Student: The target is a transporter from Burkholderia sp. WAC0059, or possibly one domain of it. Its site is a patch of strands and adjoining loops, and the binder is a 63-residue minibinder.

The target sequence is: MSSAQASGNSATPTRSTGRYVDDKTISTKIDAEFLADTDLKSDGIKVRTYKGVVTLSGHATSQDQIDTAVEKAHTVDGVKAVRNRMKIARTDEGNAD

The starting binder is: SAEERAMRAYERLFRRRARRMSPDDLHASMLMFDREIARYPAGSSRRRFYERLADIAERHLFA

Folding the sequences together gives this model.
Amino acid sequence: MSSAQASGNSATPTRSTGRYVDDKTISTKIDAEFLADTDLKSDGIKVRTYKGVVTLSGHATSQDQIDTAVEKAHTVDGVKAVRNRMKIARTDEGNAD
Amino acid sequence: SAEERAMRAYERLFRRRARRMSPDDLHASMLMFDREIARYPAGSSRRRFYERLADIAERHLFA
């Protein structure tokens, strides 16, 4: 719509900004989501993002916490996939002995 | 066993090469190791091997 750059008061907005959310923003939003959930013990979880693929690493206290963290990460705009690389810090019984 | 020795040798080589791999190559390696991990049972030697390789690639990608 906008006139070409003939307006002269700004660079042309020809850049399509698309809907991409950069990796740092994705990681920051996921960290914020984890921090807001006081039931999720997230201080042992590292959040890293590369080209929209989120890697969750570090340790969690249970598989339920892992599942919750993965679900929350998927809710954040821009996330294309979530890789779970977390380990359970306790040796409780479970499928992963 | 010969397989376990080969896995250890590969891991040493990959650890050295990862220092020089591009972010895109590290990321592709990570995804490939994920596929291998999914093929093997929890606790198996092959699964642990690929998990260690994925960790190496992740550390270098996000260093």
């Amino acid at each position: 719509m906008s006139s070409a750059q003939a307006s002269g008061n700004s660079a042309t907005p020809t850049r399509s900004t698309g809907r991409y959310v950069d990796d740092k923003t994705i990681s920051t939003k996921i960290d914020a989501e984890f921090l807001a959930d006081t039931d999720l013990k997230s201080d042992g979880i590292k959040v890293r993002t590369y080209k929209g693929v989120v890697t969750l690493s570090g340790h969690a206290t249970s598989q339920d916490q892992i599942d919750t963290a993965v679900e929350k990460a998927h809710t954040v705009d821009g996330v294309k996939a979530v890789r779970n690389r977390m380990k359970i810090a306790r040796t409780d019984e479970g499928n992963a002995d | 066993s010969a397989e376990e020795r080969a896995m250890r040798a590969y891991e040493r080589l990959f650890r050295r090469r990862a220092r020089r791999m591009s972010p895109d190559d590290l990321h592709a390696s990570m995804l490939m190791f994920d596929r291998e991990i999914a093929r093997y049972p929890a606790g198996s030697s092959r699964r642990r091997f690929y998990e260690r390789l994925a960790d190496i690639a992740e550390r270098h990608l996000f260093a």

How do they meet?

Tutor: The structures here are computed, and every statement about binding is a prediction from the modeled interface, not a measurement. The binder uses helices 2 and 3. Its P23, H27, L61 and F62 gather around target Y50, with H27 also reaching target V53 and F62 covering target R48 and T49. Binder D24 hydrogen-bonds to Y50 and forms a salt bridge with target K51. Binder M30 and D34 meet target R83, while binder E51 and D55 engage target R85.

Student: With that as the parent sequence, what does L31Y in helix 2 do?

Tutor: It is predicted to bind more weakly. The leucine only grazes target R83, and with tyrosine there the binder cannot be placed reliably. The larger ring may not fit beside the arginine. The parent sequence stays.

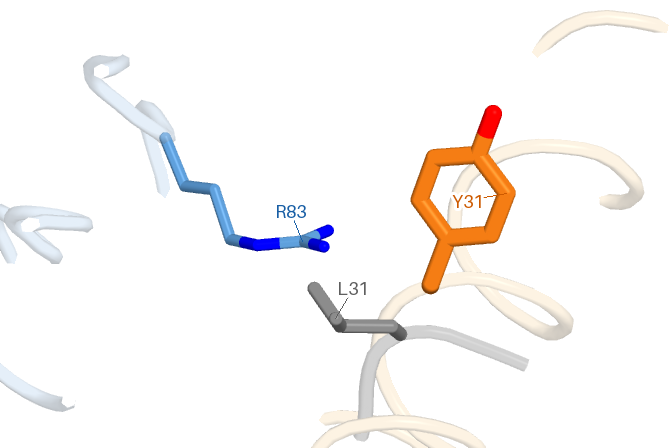
L31Y beside target R83, with the old side chain in gray, the new one in orange and the target's residues in blue. These views use one predicted model apiece and draw its polar contacts as dashes; the text goes by what most predictions agree on, which may be fewer bonds.

Student: What about P23V, in the same helix?

Tutor: This design is also predicted to bind more weakly. Proline rests against target Y50, while the valine design has no dependable docking. Both residues are nonpolar, so the ring's shape or its restraint on the backbone may be what matters.

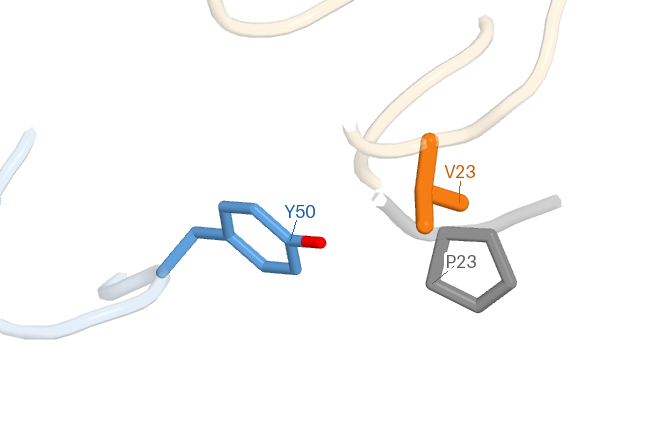
P23V next to target Y50.

Student: And D24Q/F62R?

Tutor: The pair is predicted to bind far more weakly, and its placement is uncertain. It removes the charge that pairs with target K51 and swaps the helix 3 ring covering target R48, T49 and Y50 for a positive side chain. Either could hurt on such a basic surface, but their effects cannot be separated.

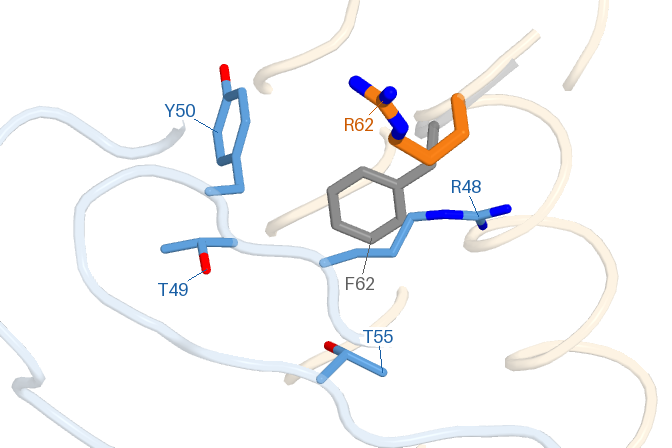
F62R laid onto the parent sequence's pose, with target R48, T49, Y50 and T55.

Student: How does M32R fare?

Tutor: Predicted binding is about the same. Neither side chain at this helix 2 position keeps in contact with the target. Elsewhere, binder E51 gains a salt bridge to target K87, without clear benefit, and the mutation is not kept.

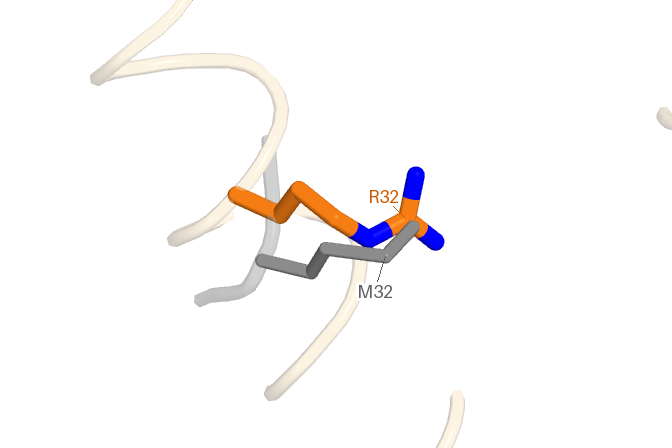
M32R, with no target residue near enough to draw.

Student: What happens with D24E/M30Q?

Tutor: It is predicted to bind about as tightly as the parent sequence, which stays. Glutamate preserves the salt bridge to target K51 but loses the hydrogen bonds to Y50, and glutamine lies against target R83 as methionine does. Those hydrogen bonds may therefore be dispensable.

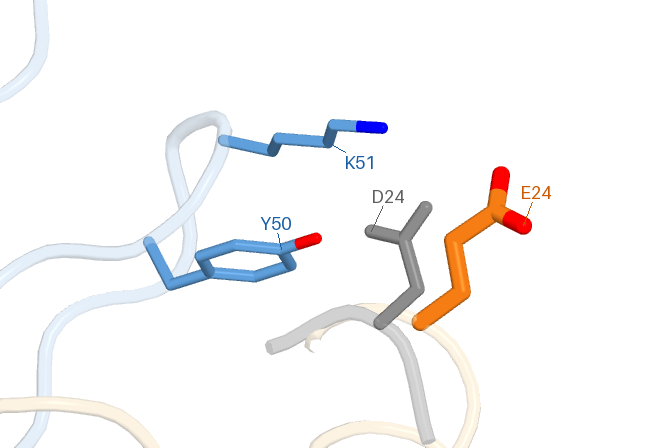
D24E with target Y50 and K51.

Student: What does L61F do in helix 3?

Tutor: That design is predicted to bind much more weakly. Leucine sits against target Y50, whereas phenylalanine leaves no trustworthy arrangement of the complex. Being hydrophobic is apparently not enough, and a larger, rigid ring may crowd this spot.

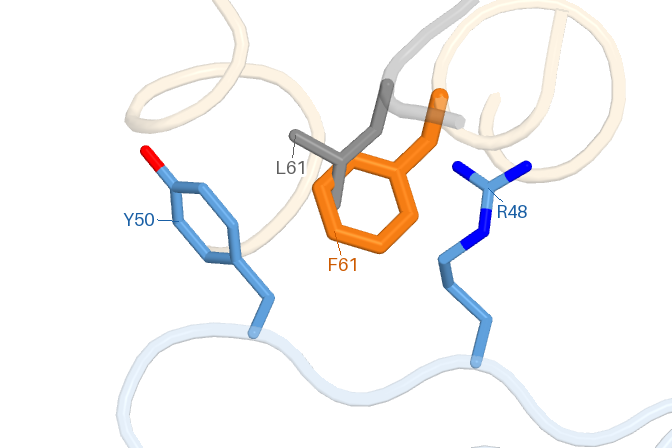
L61F near target R48 and Y50.

Student: And A38R, in helix 2?

Tutor: The predicted binding is essentially unchanged. Alanine has no lasting contact, while arginine lies against target H74 and hydrogen-bonds to it. The binder shifts, bringing its H27 to target K51 and its L31 to target K80, but its P23 and D24 lose their hold on target Y50. Gains and losses seem to cancel, and the parent sequence remains.

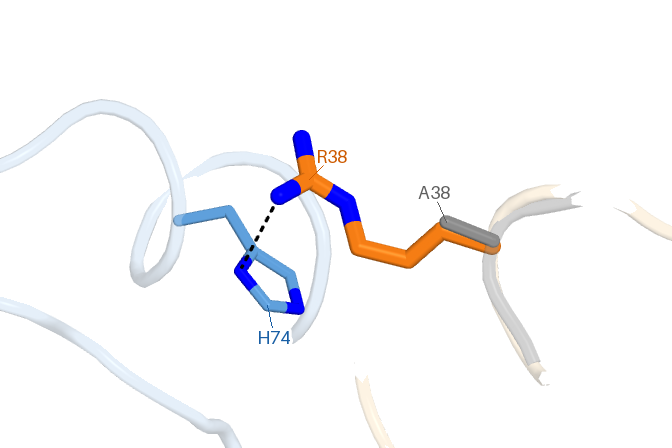
A38R with target H74, the old binder laid onto the new pose.

Student: What comes of H27L/R59A?

Tutor: It is predicted to bind far more tightly and becomes the parent sequence. Leucine contacts target Y50 and V53 just as histidine does, although binder D24 loses its backbone hydrogen bond to Y50. Position 59, in helix 3, has no steady contact before or after. A nonpolar leucine may suit the tyrosine and valine better, and removing an arginine may ease repulsion from a basic site, but neither mutation is tested alone.

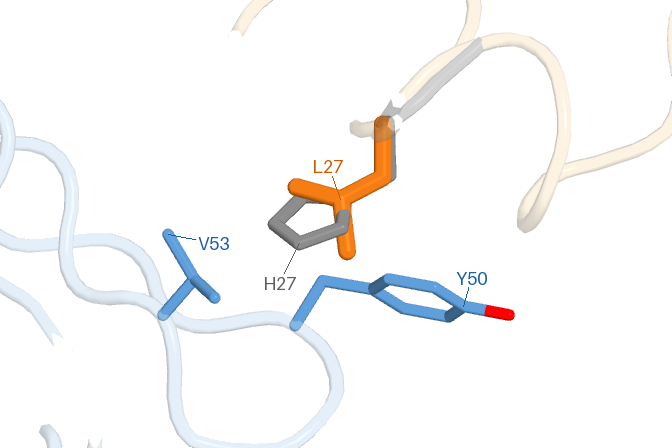
H27L with target Y50 and V53, the old binder laid onto the new pose.

Student: From there, what does D55S do?

Tutor: This design is predicted to bind more tightly, so S55 is carried forward too. In helix 3, a salt bridge to target R85 becomes a hydrogen bond. Meanwhile binder E58 settles against R85, and binder F62 reaches target T55. The smaller serine may let the helix seat more snugly, outweighing the lost charge pair.

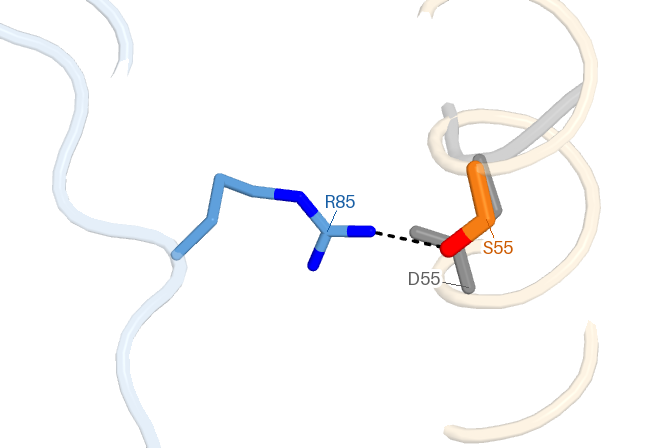
D55S beside target R85.

Student: How about L31V/A54S?

Tutor: Together they are predicted to make it bind much more weakly. Binder L31 now lies against target R83, and the shorter valine loses that contact. A54, in helix 3, only brushes target R83 and R85; serine adds a hydrogen bond to R83, but binder E58 no longer rests on R85. The new bond may not repay the lost packing.

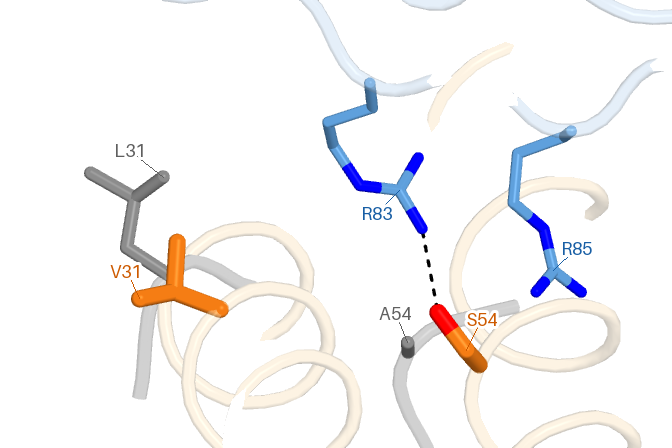
L31V/A54S with target R83 and R85.

Student: And L31Y/L61E?

Tutor: The design is predicted to bind far more weakly, with no reliable placement. It replaces the leucines touching target R83 and Y50. L31Y alone is unfavorable in the starting sequence, and a charge against the Y50 ring could add a penalty, though each mutation's share is unknown.

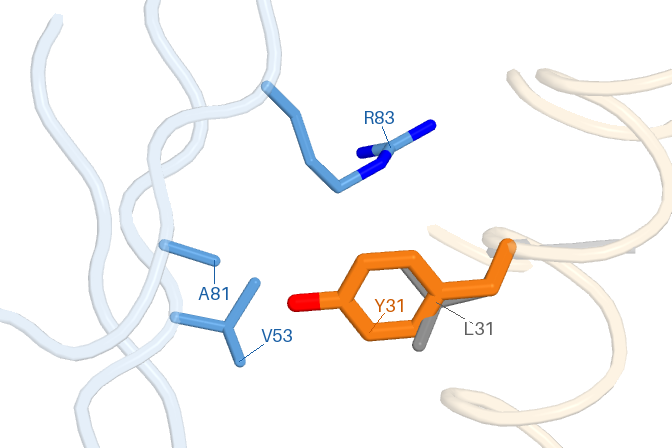
L31Y laid onto the parent sequence's pose, with target V53, A81 and R83.

Student: What is the result of M30Q/A54V?

Tutor: It too is predicted to bind much more weakly. Glutamine keeps methionine's contact with target R83, and valine presses on target R85, which alanine hardly reaches. However, binder E51 loses its backbone hydrogen bond to R85, and binder E58 loses both its salt bridge to R83 and its packing against R85. Extra bulk at 54 may disturb this network, since M30Q seems tolerated alongside D24E, but that is an inference.

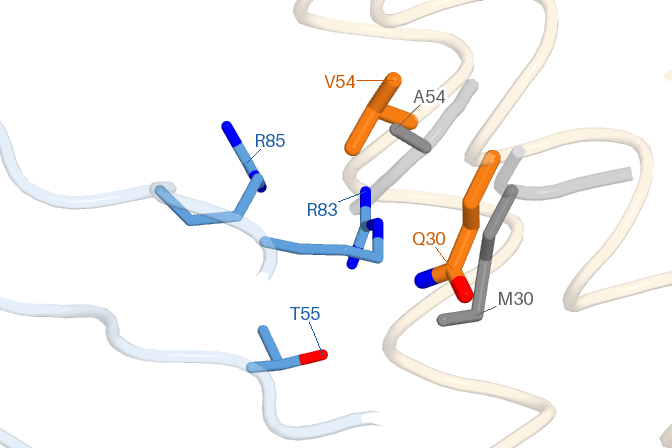
M30Q/A54V with target T55, R83 and R85.

Student: What about D34E in helix 2?

Tutor: The prediction is that it binds far more weakly. Aspartate forms a salt bridge with target R83, while the glutamate design cannot be docked with confidence. The charge is the same and the side chain only one carbon longer, which suggests that this pairing needs precise geometry.

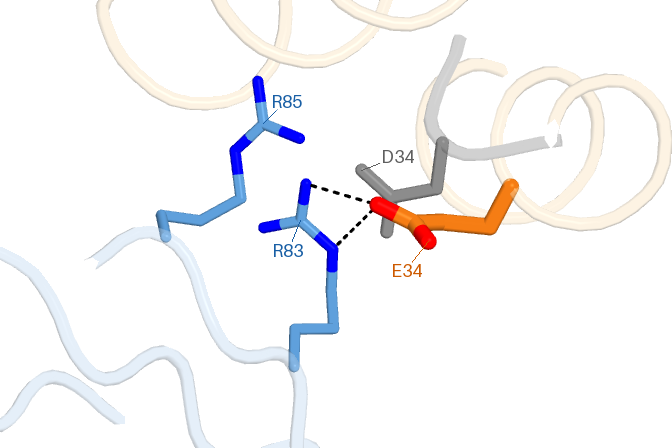
D34E near target R83 and R85.

Student: And D34F at the same position?

Tutor: Again, it is predicted to bind much more weakly, and its position on the target is unresolved. An aromatic ring can stack on an arginine, but here that apparently cannot replace the salt bridge to target R83.

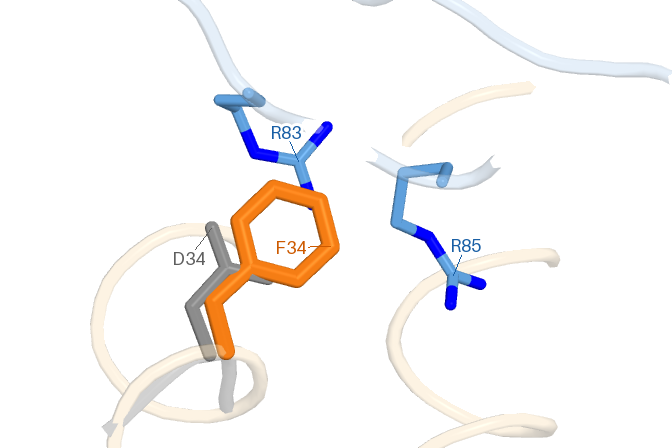
D34F laid onto the parent sequence's pose, with target R83 and R85.

Student: How does F62K turn out?

Tutor: With lysine, the design is predicted to bind far more weakly. Phenylalanine spreads across target R48, T49, Y50 and T55, and no convincing complex emerges after the swap. Lysine lacks that flat surface and may be repelled by R48.

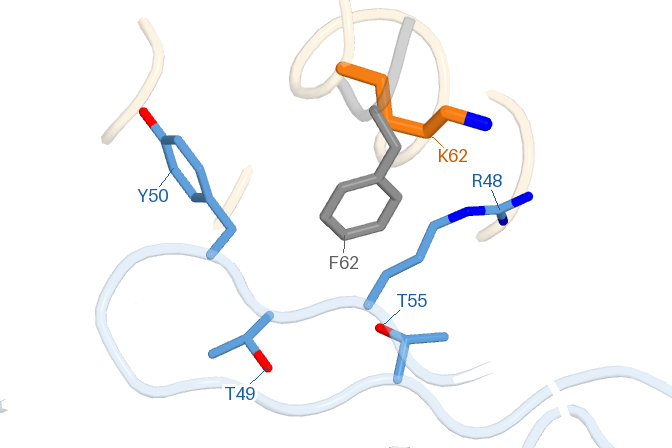
F62K with target R48, T49, Y50 and T55.

Student: What does A54D/F62W give?

Tutor: A design predicted to bind much more weakly. Aspartate turns alanine's faint contact into salt bridges with target R83 and R85, yet R85 loses its backbone hydrogen bond with binder E51 and its packing with binder E58. Tryptophan keeps target R48, T49 and Y50 but loses T55. Either mutation may be responsible, and new salt bridges evidently do not guarantee a gain.

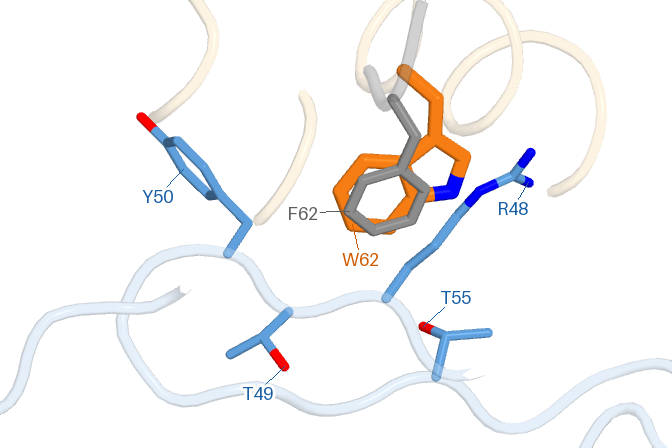
F62W with target R48, T49, Y50 and T55.

Student: And D34E/L61I?

Tutor: This pair is predicted to bind far more weakly as well. It alters the residues facing target R83 and Y50, and no dependable binding mode remains. D34E alone produces a large drop, so this says little about isoleucine at 61.

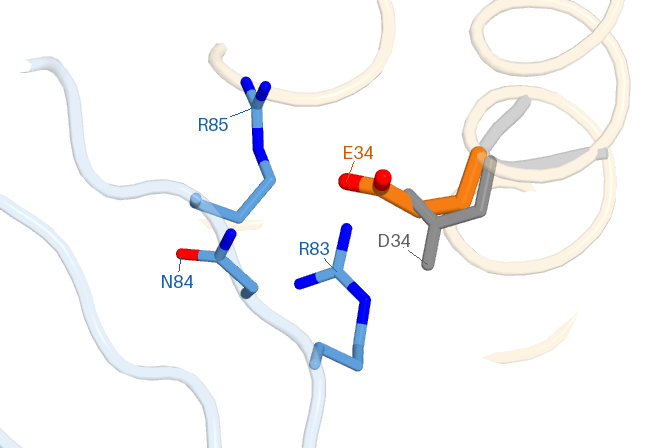
D34E laid onto the parent sequence's pose, with target R83, N84 and R85.

Student: What happens with M32R/A42P?

Tutor: It is predicted to bind more tightly, and both mutations are kept. Neither position has a steady target contact before or after, so contacts do not explain the gain. M32R alone makes little difference in the starting sequence, and proline might stiffen the loop containing 42, but A42P is not tested separately.

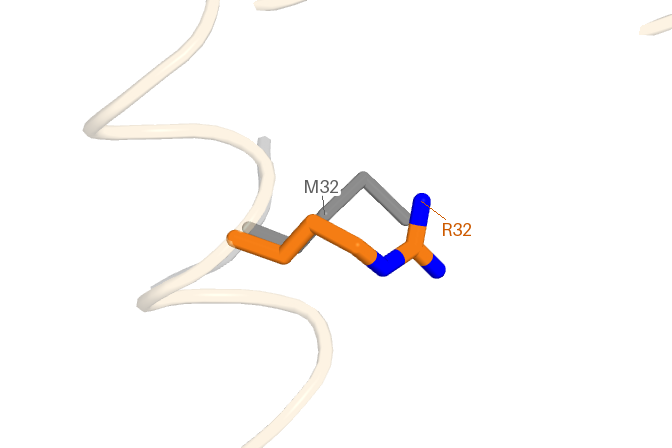
M32R, with no target residue close enough to show.

Student: Which design is best overall?

Tutor: The one carrying H27L/M32R/A42P/D55S/R59A. It is predicted to bind far more tightly than the start, with a confidently modeled interface.

Its sequence is: SAEERAMRAYERLFRRRARRMSPDDLLASMLRFDREIARYPPGSSRRRFYERLASIAEAHLFA

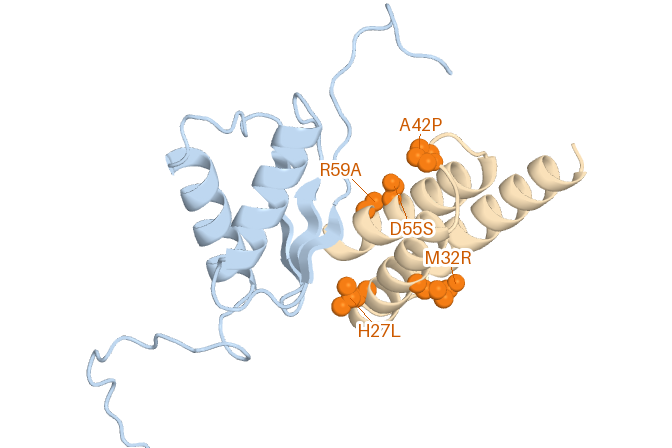
The whole final complex, with the target in pale blue, the binder in pale orange and the side chains that differ from the start as orange spheres.

Student: So what does this target want from a binder?

Tutor: The predictions favor a closely fitted nonpolar cluster around target Y50: proline at binder position 23, leucines at 27 and 61, and phenylalanine at 62. Beside it, an acidic residue at 24 pairs with target K51.

Around target R83 and R85, they favor carefully placed acids supported by packing. Binder D34 pairs with R83 while M30 and L31 lie against it, and binder E58 forms salt bridges with both arginines. Binder E51 engages R85 and target K87. A small serine is preferred to aspartate at 55, and alanine is the safest choice at 54, though its replacements all come with another mutation.

They argue against lengthening or removing the acid at 34, putting aromatic rings at 31 or 61, swapping P23 for valine, or placing a positive charge at 62. Even on this basic surface, preserving the fit appears to matter more than adding a salt bridge.